The target is a bacterial GIY-YIG nuclease family protein.

Target sequence: MPASESGSYLLLLHLERPATLRIGALGVHALPAGYYLYAGSALGSGGLGARLGRHLRREKRRHWHIDYLLEAAEVVEVWVVRGGERRECDLARAALALPCASAPIPRFGASDCRCPAHLVHLPRRPRREEVGMGVEGYGAL

Starting nanobody, numbered sequentially along the chain: QVQLQESGGGLVQAGGSLRLSCAVSGITGIFEGMYWYRQAPGKQRELVAIISSDGKKLYADSAKGRFTISRDNTKNTVYLQMDNLKPEDTAVYYCNAEDRSSEYWGQGTQVTVSS

Folding the sequences together gives this model.
């Protein structure tokens, strides 16, 4: 049987209109329109495929901060680093280093680390090549 | 017992097309996620495409524009239409399906694209 593939990833999200959202215990936040990069990892038994499939599902129990955002924003691409090492903090830092990047919700997705946040806002669509780290891409079209 | 059976693989010349099917038996409902993976000799298995129960799709960059994933919930079947095939697409293609607590894998179907 083929082994499930592990990795870390950035979800590229598009929020067409500004939204005010409750993000679980982080409270209510006003989010500008534009693009968001969310850093996560899929090191469990289901691997990258199962994790990405879960992010695409409309009907799901909200568990992570990202689940609340996905009610308003659409997944456009996913950029992946394969391997069993947890790289989500590296990816979050790379996203924050992009031109015009900001972290509108402090500590979003960062409960297990000391990163400022794992969600980054960009006013323009970033290119995968700007992140580096040898990421591979998946897209909706 | 849930079983997934791939079919539709084979030998095709570059530029040609194949349609892979994955029939799911042993369940009466629909799966939340259905997937195509592939594994070429000496390489790691890679995710090719996802389709959710509500029809949202993701494709690997290597497949976008050439491959189309679809599903027929009345037959519990997922498809991968592969057009403009290239030698680099040569691999064993695996169907994968997921419900709330379990995942299921087919045995694979070989696709070989000659130049």
């Amino acid at each position: 049987m083929p082994a499930s593939e592990s990795g870390s990833y950035l979800l590229l999200l598009h929020l067409e209109r500004p939204a005010t959202l409750r993000i679980g215990a982080l409270g209510v936040h006003a989010l500008p329109a534009g693009y968001y990069l969310y850093a996560g990892s899929a090191l469990g038994s289901g691997g990258l495929g199962a994790r990405l499939g879960r992010h695409l599902r409309r009907e799901k129990r909200r568990h992570w901060h990202i689940d609340y955002l996905l009610e308003a924003a659409e997944v456009v691409e996913v950029w992946v680093v394969r391997g069993g090492e947890r790289r989500e903090c590296d990816l979050a830092r790379a996203a924050l280093a992009l031109p015009c990047a900001s972290a509108p919700i402090p500590r979003f997705g960062a409960s297990d680390c000391r990163c400022p946040a794992h969600l980054v806002h960009l006013p323009r669509r970033p290119r995968r090549e700007e992140v580096g780290m040898g990421v591979e891409g998946y897209g909706a079209l | 017992q849930v079983q997934l059976q791939e079919s539709g693989g084979g030998l095709v010349q570059a530029g040609g097309s194949l349609r892979l099917s994955c029939a799911v038996s042993g369940i009466t409902g629909i799966f939340e996620g259905m997937y195509w993976y592939r594994q070429a000799p000496g390489k790691q298995r890679e995710l090719v495409a996802i389709i959710s129960s509500d029809g949202k799709k993701l494709y690997a960059d290597s497949a976008k524009g050439r491959f189309t994933i679809s599903r027929d919930n009345t037959k519990n079947t997922v498809y991968l239409q592969m057009d403009n095939l290239k030698p680099e697409d040569t691999a064993v293609y695996y169907c994968n399906a997921e419900d709330r607590s379990s995942e299921y894998w087919g045995q694979g179907t070989q696709v070989t694209v000659s130049s």

All structures and binding effects here are computed predictions, and experiments might show something different.

The first variant carries p.Ile50Arg in the binder's CDR2, and computed binding goes down sharply. In the parent sequence, Ile50 rests against Leu52, Gly53 and Leu56 of a target helix, whereas the arginine variant cannot be placed reliably on the target. A long, charged side chain probably suits this nonpolar patch poorly, because burying a charge strips away its water.

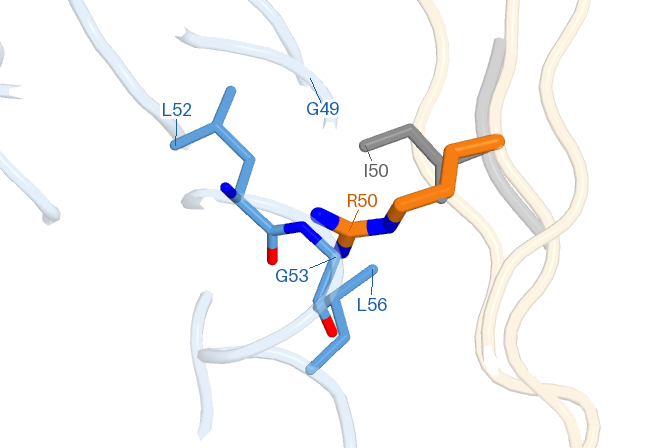
The p.Ile50Arg variant is overlaid on the parent's pose, with the old side chain gray, the new one orange, and target Gly49, Leu52, Gly53 and Leu56 blue. The close-ups each come from a single predicted structure, whose polar contacts are dashed; the text goes by what most predictions agree on, which may be fewer bonds.

In CDR1, p.Tyr35Phe is predicted to destabilize the complex severely. Binder Tyr35 lies over target Gly49 and Gly53 and hydrogen-bonds to the backbone of Gly49. Phenylalanine keeps the ring but lacks the hydroxyl, and no dependable binding mode emerges. This suggests that the polar tip matters where glycines leave the target's backbone exposed, and tyrosine stays.

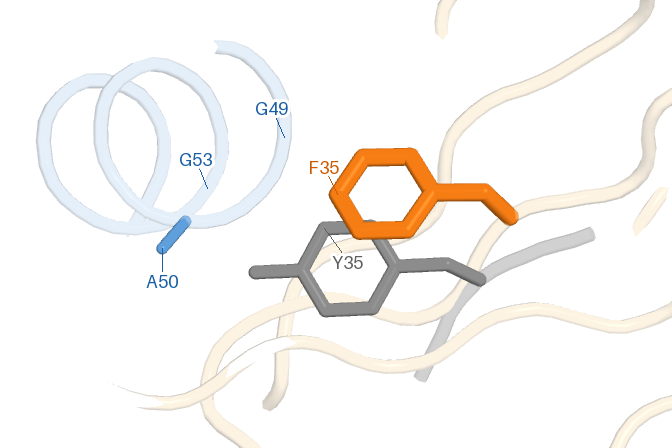
The p.Tyr35Phe swap is shown beside target Gly49, Ala50 and Gly53.

With p.Lys56Arg in CDR2, computed binding goes up. The lysine only grazes target Leu56, while the arginine hydrogen-bonds to that residue's backbone. Its broad guanidinium group is a good donor, and the new bond apparently outweighs the cost of approaching the positive charge of target Arg58. This variant becomes the parent sequence.

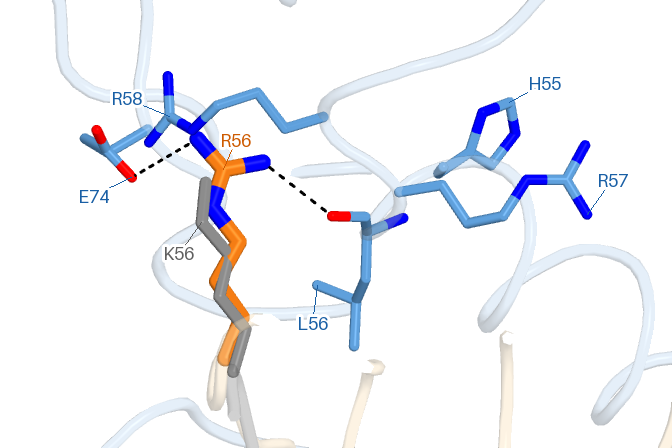
The p.Lys56Arg swap appears with target His55, Leu56, Arg57, Arg58 and Glu74.

The nearby CDR2 swap p.Ser52Gly is predicted to be damaging. Serine's faint contact with target Leu56 disappears, as do the salt bridge from binder Asp54 to target Arg58 and the packing of binder Arg45 against target Ala3. Glycine may loosen the loop enough to disturb other contacts, and the swap is dropped.

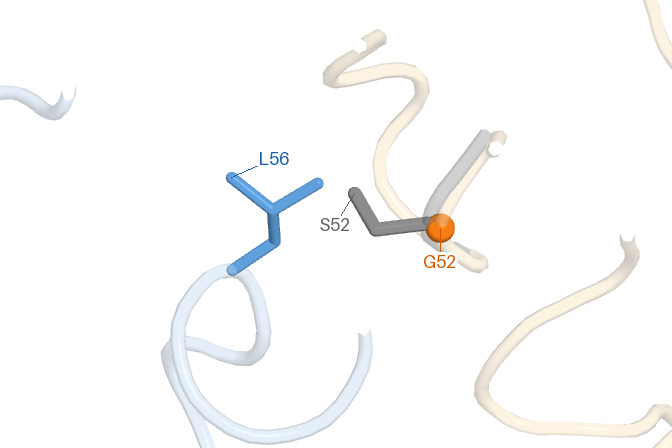
The p.Ser52Gly swap is drawn next to target Leu56.

Computed binding falls steeply with p.Leu58Ile, also in CDR2. Binder Leu58 nestles among target Leu56, Val78, Gly139 and Ala140, where helix and strands meet, but the isoleucine variant has no credible docked arrangement. The two side chains are equal in size and similarly hydrophobic, so the likely problem is shape: isoleucine branches closer to the backbone. Leucine is retained.

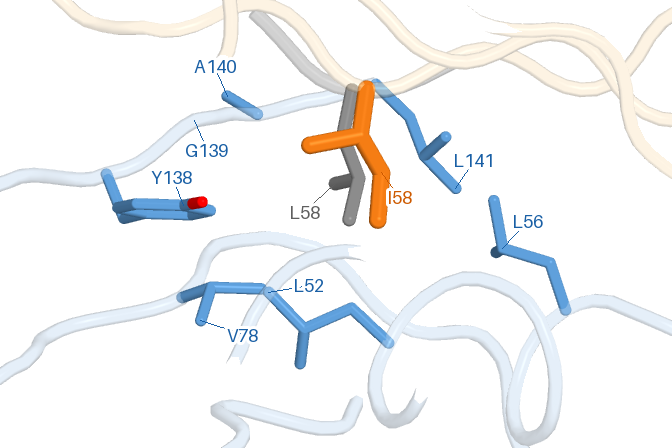
The p.Leu58Ile swap is shown among target Leu52, Leu56, Val78 and Tyr138 through Leu141.

The swap p.Tyr35Phe recurs, now in the parent sequence carrying Arg56, and is again predicted to be highly damaging, leaving the binder's position uncertain. In this parent, binder Tyr35 touches target Gly49 and Gly53 without the earlier hydrogen bond. Loss of that bond is therefore an incomplete explanation, and the contacts do not reveal why the hydroxyl matters so much.

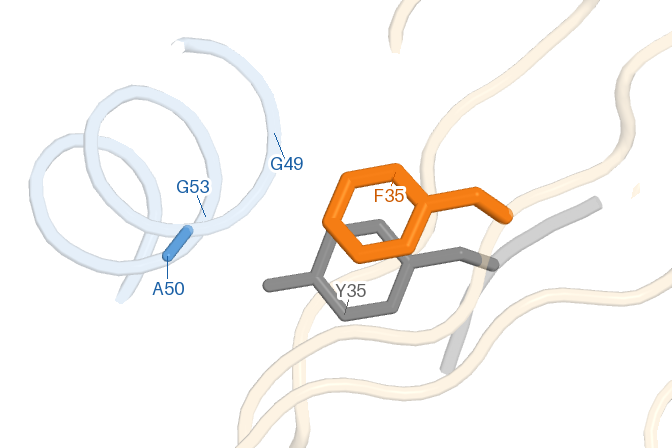
Target Gly49, Ala50 and Gly53 accompany p.Tyr35Phe in this view.

Together, p.Ser52Phe and p.Arg56Trp in CDR2 are predicted to destabilize the complex greatly. In the parent sequence, the serine brushes target Leu56 and the arginine bonds to its backbone; the variant yields no trustworthy complex. Bulky rings could crowd this part of the helix, but neither swap can be blamed individually, and neither is kept.

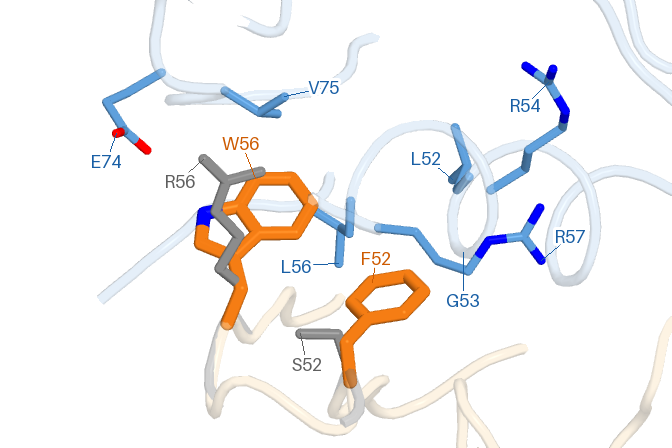
The p.Ser52Phe and p.Arg56Trp variant is overlaid on the parent's pose near target Gly53, Leu56, Arg57 and Val75.

Pairing p.Glu32Ser in CDR1 with p.Arg56Tyr in CDR2 sends computed binding far down. The swaps remove the glutamate that forms a salt bridge with target Arg57 and the arginine that bonds to the backbone of target Leu56. Either loss might explain why the variant finds no reliable placement. The parent sequence stands.

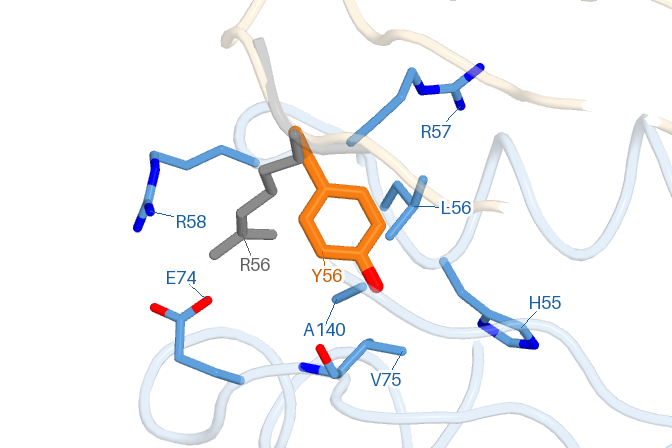
The p.Arg56Tyr swap is overlaid on the parent's pose near target Leu56, Arg57 and Arg58.

The CDR1 swap p.Gly29Glu is predicted to be tolerated, with essentially unchanged binding. Neither residue makes lasting contact with the target, and the loss of packing between binder Tyr94 and target Pro2 appears to cost little. The variant is not carried forward.

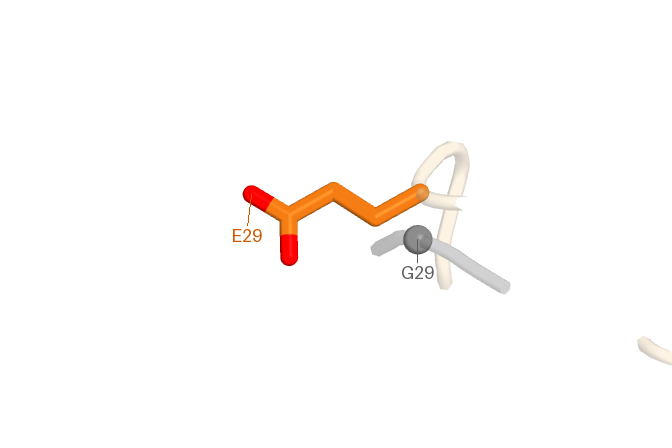
The p.Gly29Glu swap is shown with no target residue close enough to draw.

In CDR2, p.Tyr59Leu is predicted to stabilize the complex. Both residues touch target Leu141 and form a main-chain hydrogen bond with target Gly139, so the differences lie elsewhere. Binder Lys57 gains packing and a main-chain bond with target Leu141, and binder Leu47 reaches target Gly49. Meanwhile, binder Leu58 and Lys64 stop packing against target Gly139 and Leu141, respectively. The smaller side chain may let the binder's backbone settle better along the target's terminal strand. Leu59 joins the parent sequence.

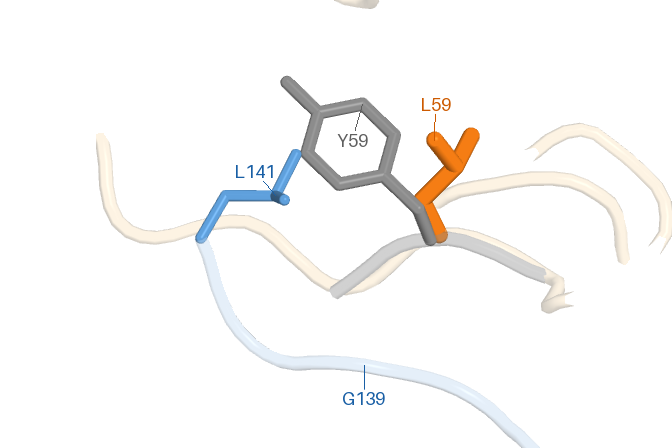
The p.Tyr59Leu swap appears beside target Gly139 and Leu141.

A variant combining p.Gly29Glu in CDR1 with p.Ser52Thr in CDR2 is predicted to be advantageous. Binder Glu29 still makes no persistent contact, but Thr52 lies against target Gly53, Leu56 and Arg57, whereas the parent's serine has no regular partner. Binder Tyr37 and Leu47 gain hydrogen bonds to target Gly49 and Glu5, respectively, and binder Ile50 also meets that glycine. Since p.Gly29Glu alone was neutral earlier, threonine's extra methyl group is the likelier source of the gain. Both swaps are kept.

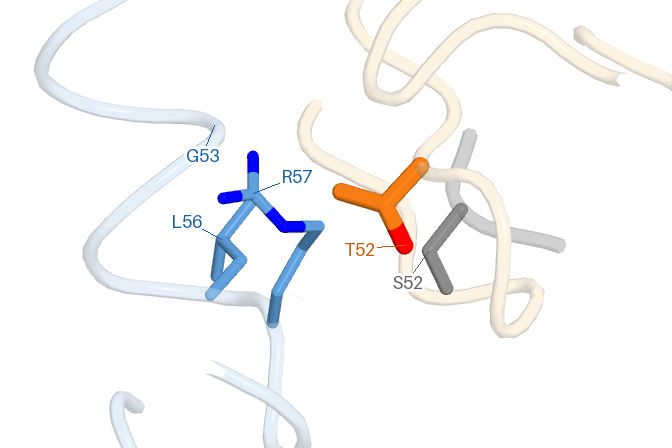
The p.Ser52Thr swap is shown with target Gly53, Leu56 and Arg57.

When p.Phe31Ile and p.Gly33Thr in CDR1, p.Ser53Lys in CDR2 and p.Glu103Ser in CDR3 arrive together, computed binding goes up. Of the new residues, only Thr33 engages the target consistently, through a hydrogen bond to target Arg57. Binder Tyr35 and Leu58 regain packing with target Gly53 and Leu56, respectively. In exchange, binder Glu32 and Glu46 lose their respective salt bridges to target Arg57 and Arg82, and binder Tyr37 loses its hydrogen bond. Thr33 is a plausible contributor, although its effect is not separated from the others. All four swaps enter the parent sequence.

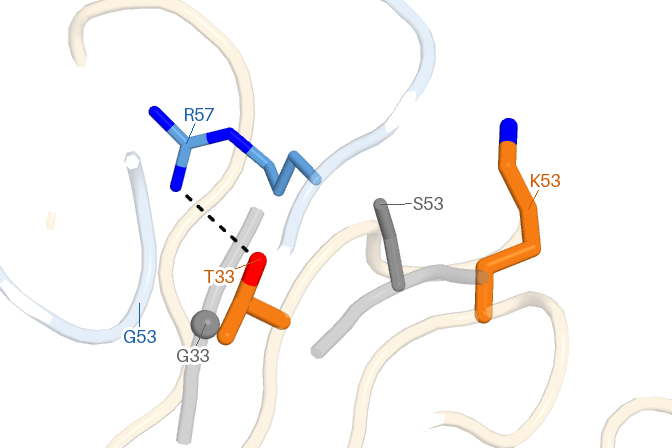
The p.Gly33Thr and p.Ser53Lys swaps are drawn with target Gly53 and Arg57.

The CDR1 swap p.Thr33Lys is predicted to destabilize the complex. Lysine touches target Gly53 but gives up the hydrogen bond to target Arg57. That arginine also loses its packing with binder Thr52 and its salt bridge with binder Glu98, while binder Leu58 parts from target Leu56. Repulsion between the lysine and the arginine is a reasonable explanation, and threonine stays.

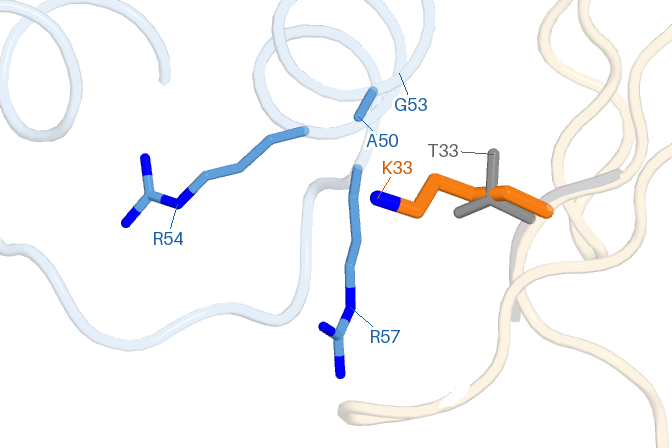
The p.Thr33Lys swap appears with target Ala50, Gly53, Arg54 and Arg57.

Computed binding goes down with p.Tyr35Asp in CDR1. The tyrosine covers target Gly49, Ala50 and Gly53, whereas the short aspartate scarcely reaches Gly49. Binder Thr33, Thr52 and Glu98 all lose interactions with target Arg57, and new hydrogen bonds from binder Tyr37 and Leu47 do not compensate. Taken with the phenylalanine variants, this suggests that both ring and polar tip are useful, though it is unclear why aspartate costs less. The swap is discarded.

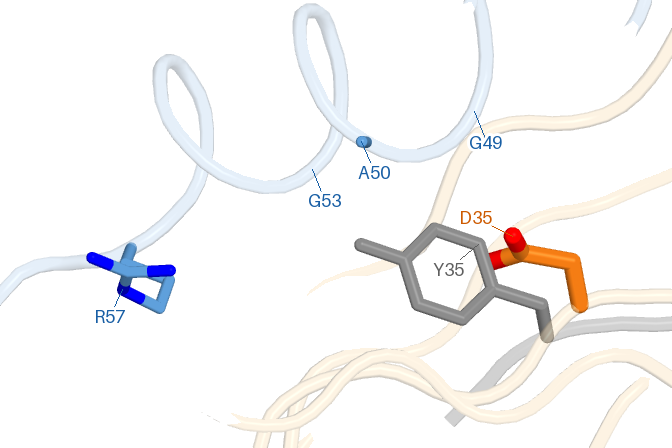
The p.Tyr35Asp swap is shown near target Gly49, Ala50, Gly53 and Arg57.

The adjacent CDR2 swaps p.Arg56Asp and p.Lys57Trp are predicted to be severely damaging. Aspartate forms a salt bridge with target Arg58, and tryptophan leans on target Ala140 and Leu141. However, the hydrogen bonds to the backbones of target Leu56 and Leu141 vanish, along with the bond from binder Thr33 to target Arg57. These bonds may be worth more than the new charge pairing, although the swaps cannot be judged separately. Neither is adopted.

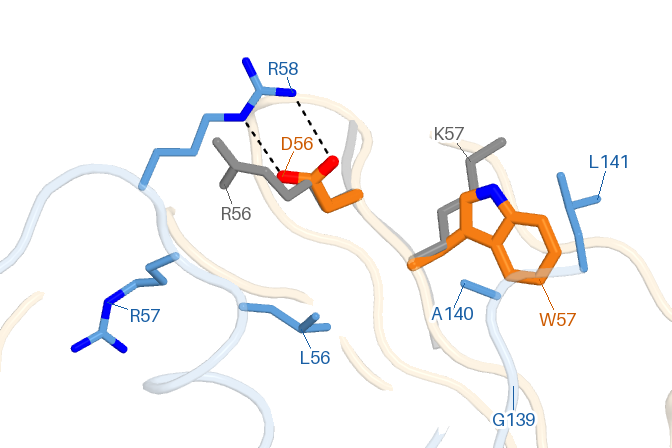
The p.Arg56Asp and p.Lys57Trp swaps are drawn with target Leu56 through Arg58 and Gly139 through Leu141.

With p.Thr33Glu in CDR1 and p.Thr52Asp in CDR2, computed binding declines. Binder Glu33 makes a salt bridge with target Arg57 and touches target Gly53, but Asp52 only skims target Leu56 and Arg57, where threonine fitted closely. Binder Tyr35 and Leu47 lose some helix packing, and binder Arg56 loses its bond to the target backbone. The added salt bridge seems insufficient to offset a looser fit, so both threonines remain.

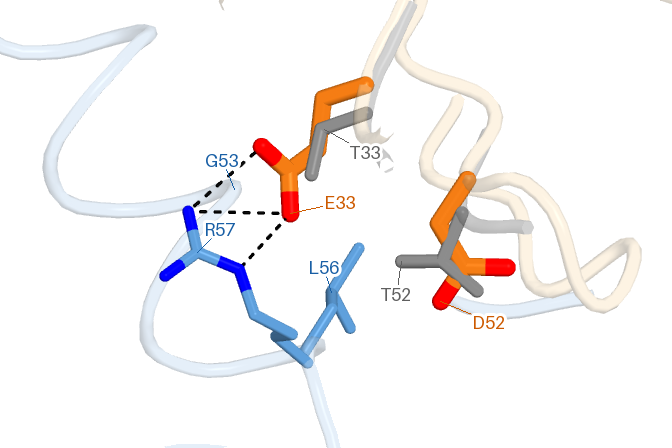
The p.Thr33Glu and p.Thr52Asp swaps appear beside target Gly53, Leu56 and Arg57.

The swap p.Thr33Val in CDR1 leaves computed binding about level. Valine resembles threonine in shape and trades the hydrogen bond for packing against target Gly53 and Arg57, so a compact, branched side chain may matter more here than a hydroxyl. The salt bridge from binder Glu98 to target Arg57 also disappears, suggesting that its loss alone does not explain the lysine result. The parent sequence is unchanged.

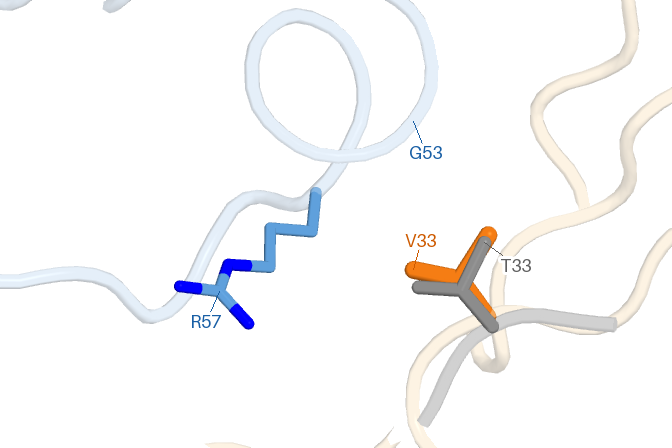
The p.Thr33Val swap is shown with target Gly53 and Arg57.

In CDR2, p.Leu58Trp is predicted to destabilize the complex strongly. Tryptophan keeps contact with target Leu52, Gly139 and Ala140 and adds packing and a backbone hydrogen bond at target Tyr138. Yet it loses target Leu56 and Val78, and binder Leu47 separates from target Gly49. As with isoleucine, the site appears to select for leucine's shape, and the swap is not retained.

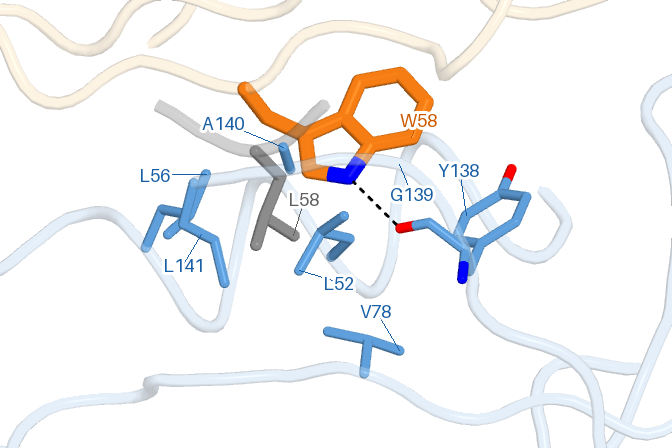
The p.Leu58Trp swap is shown among target Leu52, Leu56, Val78 and Tyr138 through Leu141.

The best design overall carries p.Gly29Glu, p.Phe31Ile, p.Gly33Thr, p.Ser52Thr, p.Ser53Lys, p.Lys56Arg, p.Tyr59Leu and p.Glu103Ser. Its computed binding is far above that of the starting nanobody, and its interface is predicted with confidence.

Final sequence: QVQLQESGGGLVQAGGSLRLSCAVSGITEIIETMYWYRQAPGKQRELVAIITKDGRKLLADSAKGRFTISRDNTKNTVYLQMDNLKPEDTAVYYCNAEDRSSSYWGQGTQVTVSS

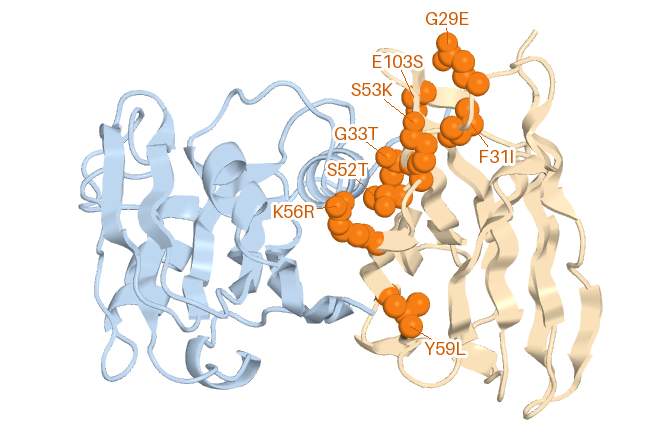
The whole final complex shows the target in pale blue, the binder in pale orange, and side chains that differ from the start as orange spheres.

The predictions favor a binder that fits closely along the target's helix from Gly49 to Leu56 and pairs backbones with its C-terminal stretch from Gly137 to Leu141. On the binder, they favor tyrosine at 35 over the helix glycines, nonpolar isoleucine at 50, and leucine at 58 between helix and strands. Near target Arg57, they prefer small branched residues: threonine at binder position 52, and threonine or valine at 33. Arginine at binder position 56 reaches the helix backbone, while positions 57, 59 and 61 supply the main-chain pairing, with leucine preferred to tyrosine at 59. In the framework, Leu47 and Ala60 rest against target Tyr138 and Asp61 pairs with target Arg128, though no swap tests them.

The predictions disfavor arginine at binder position 50, lysine at 33, glycine at 52, and even the conservative replacements tried at 35 and 58. They also disfavor the combinations that bring large aromatic rings into CDR2, or that gain a salt bridge at the expense of close packing and backbone hydrogen bonds.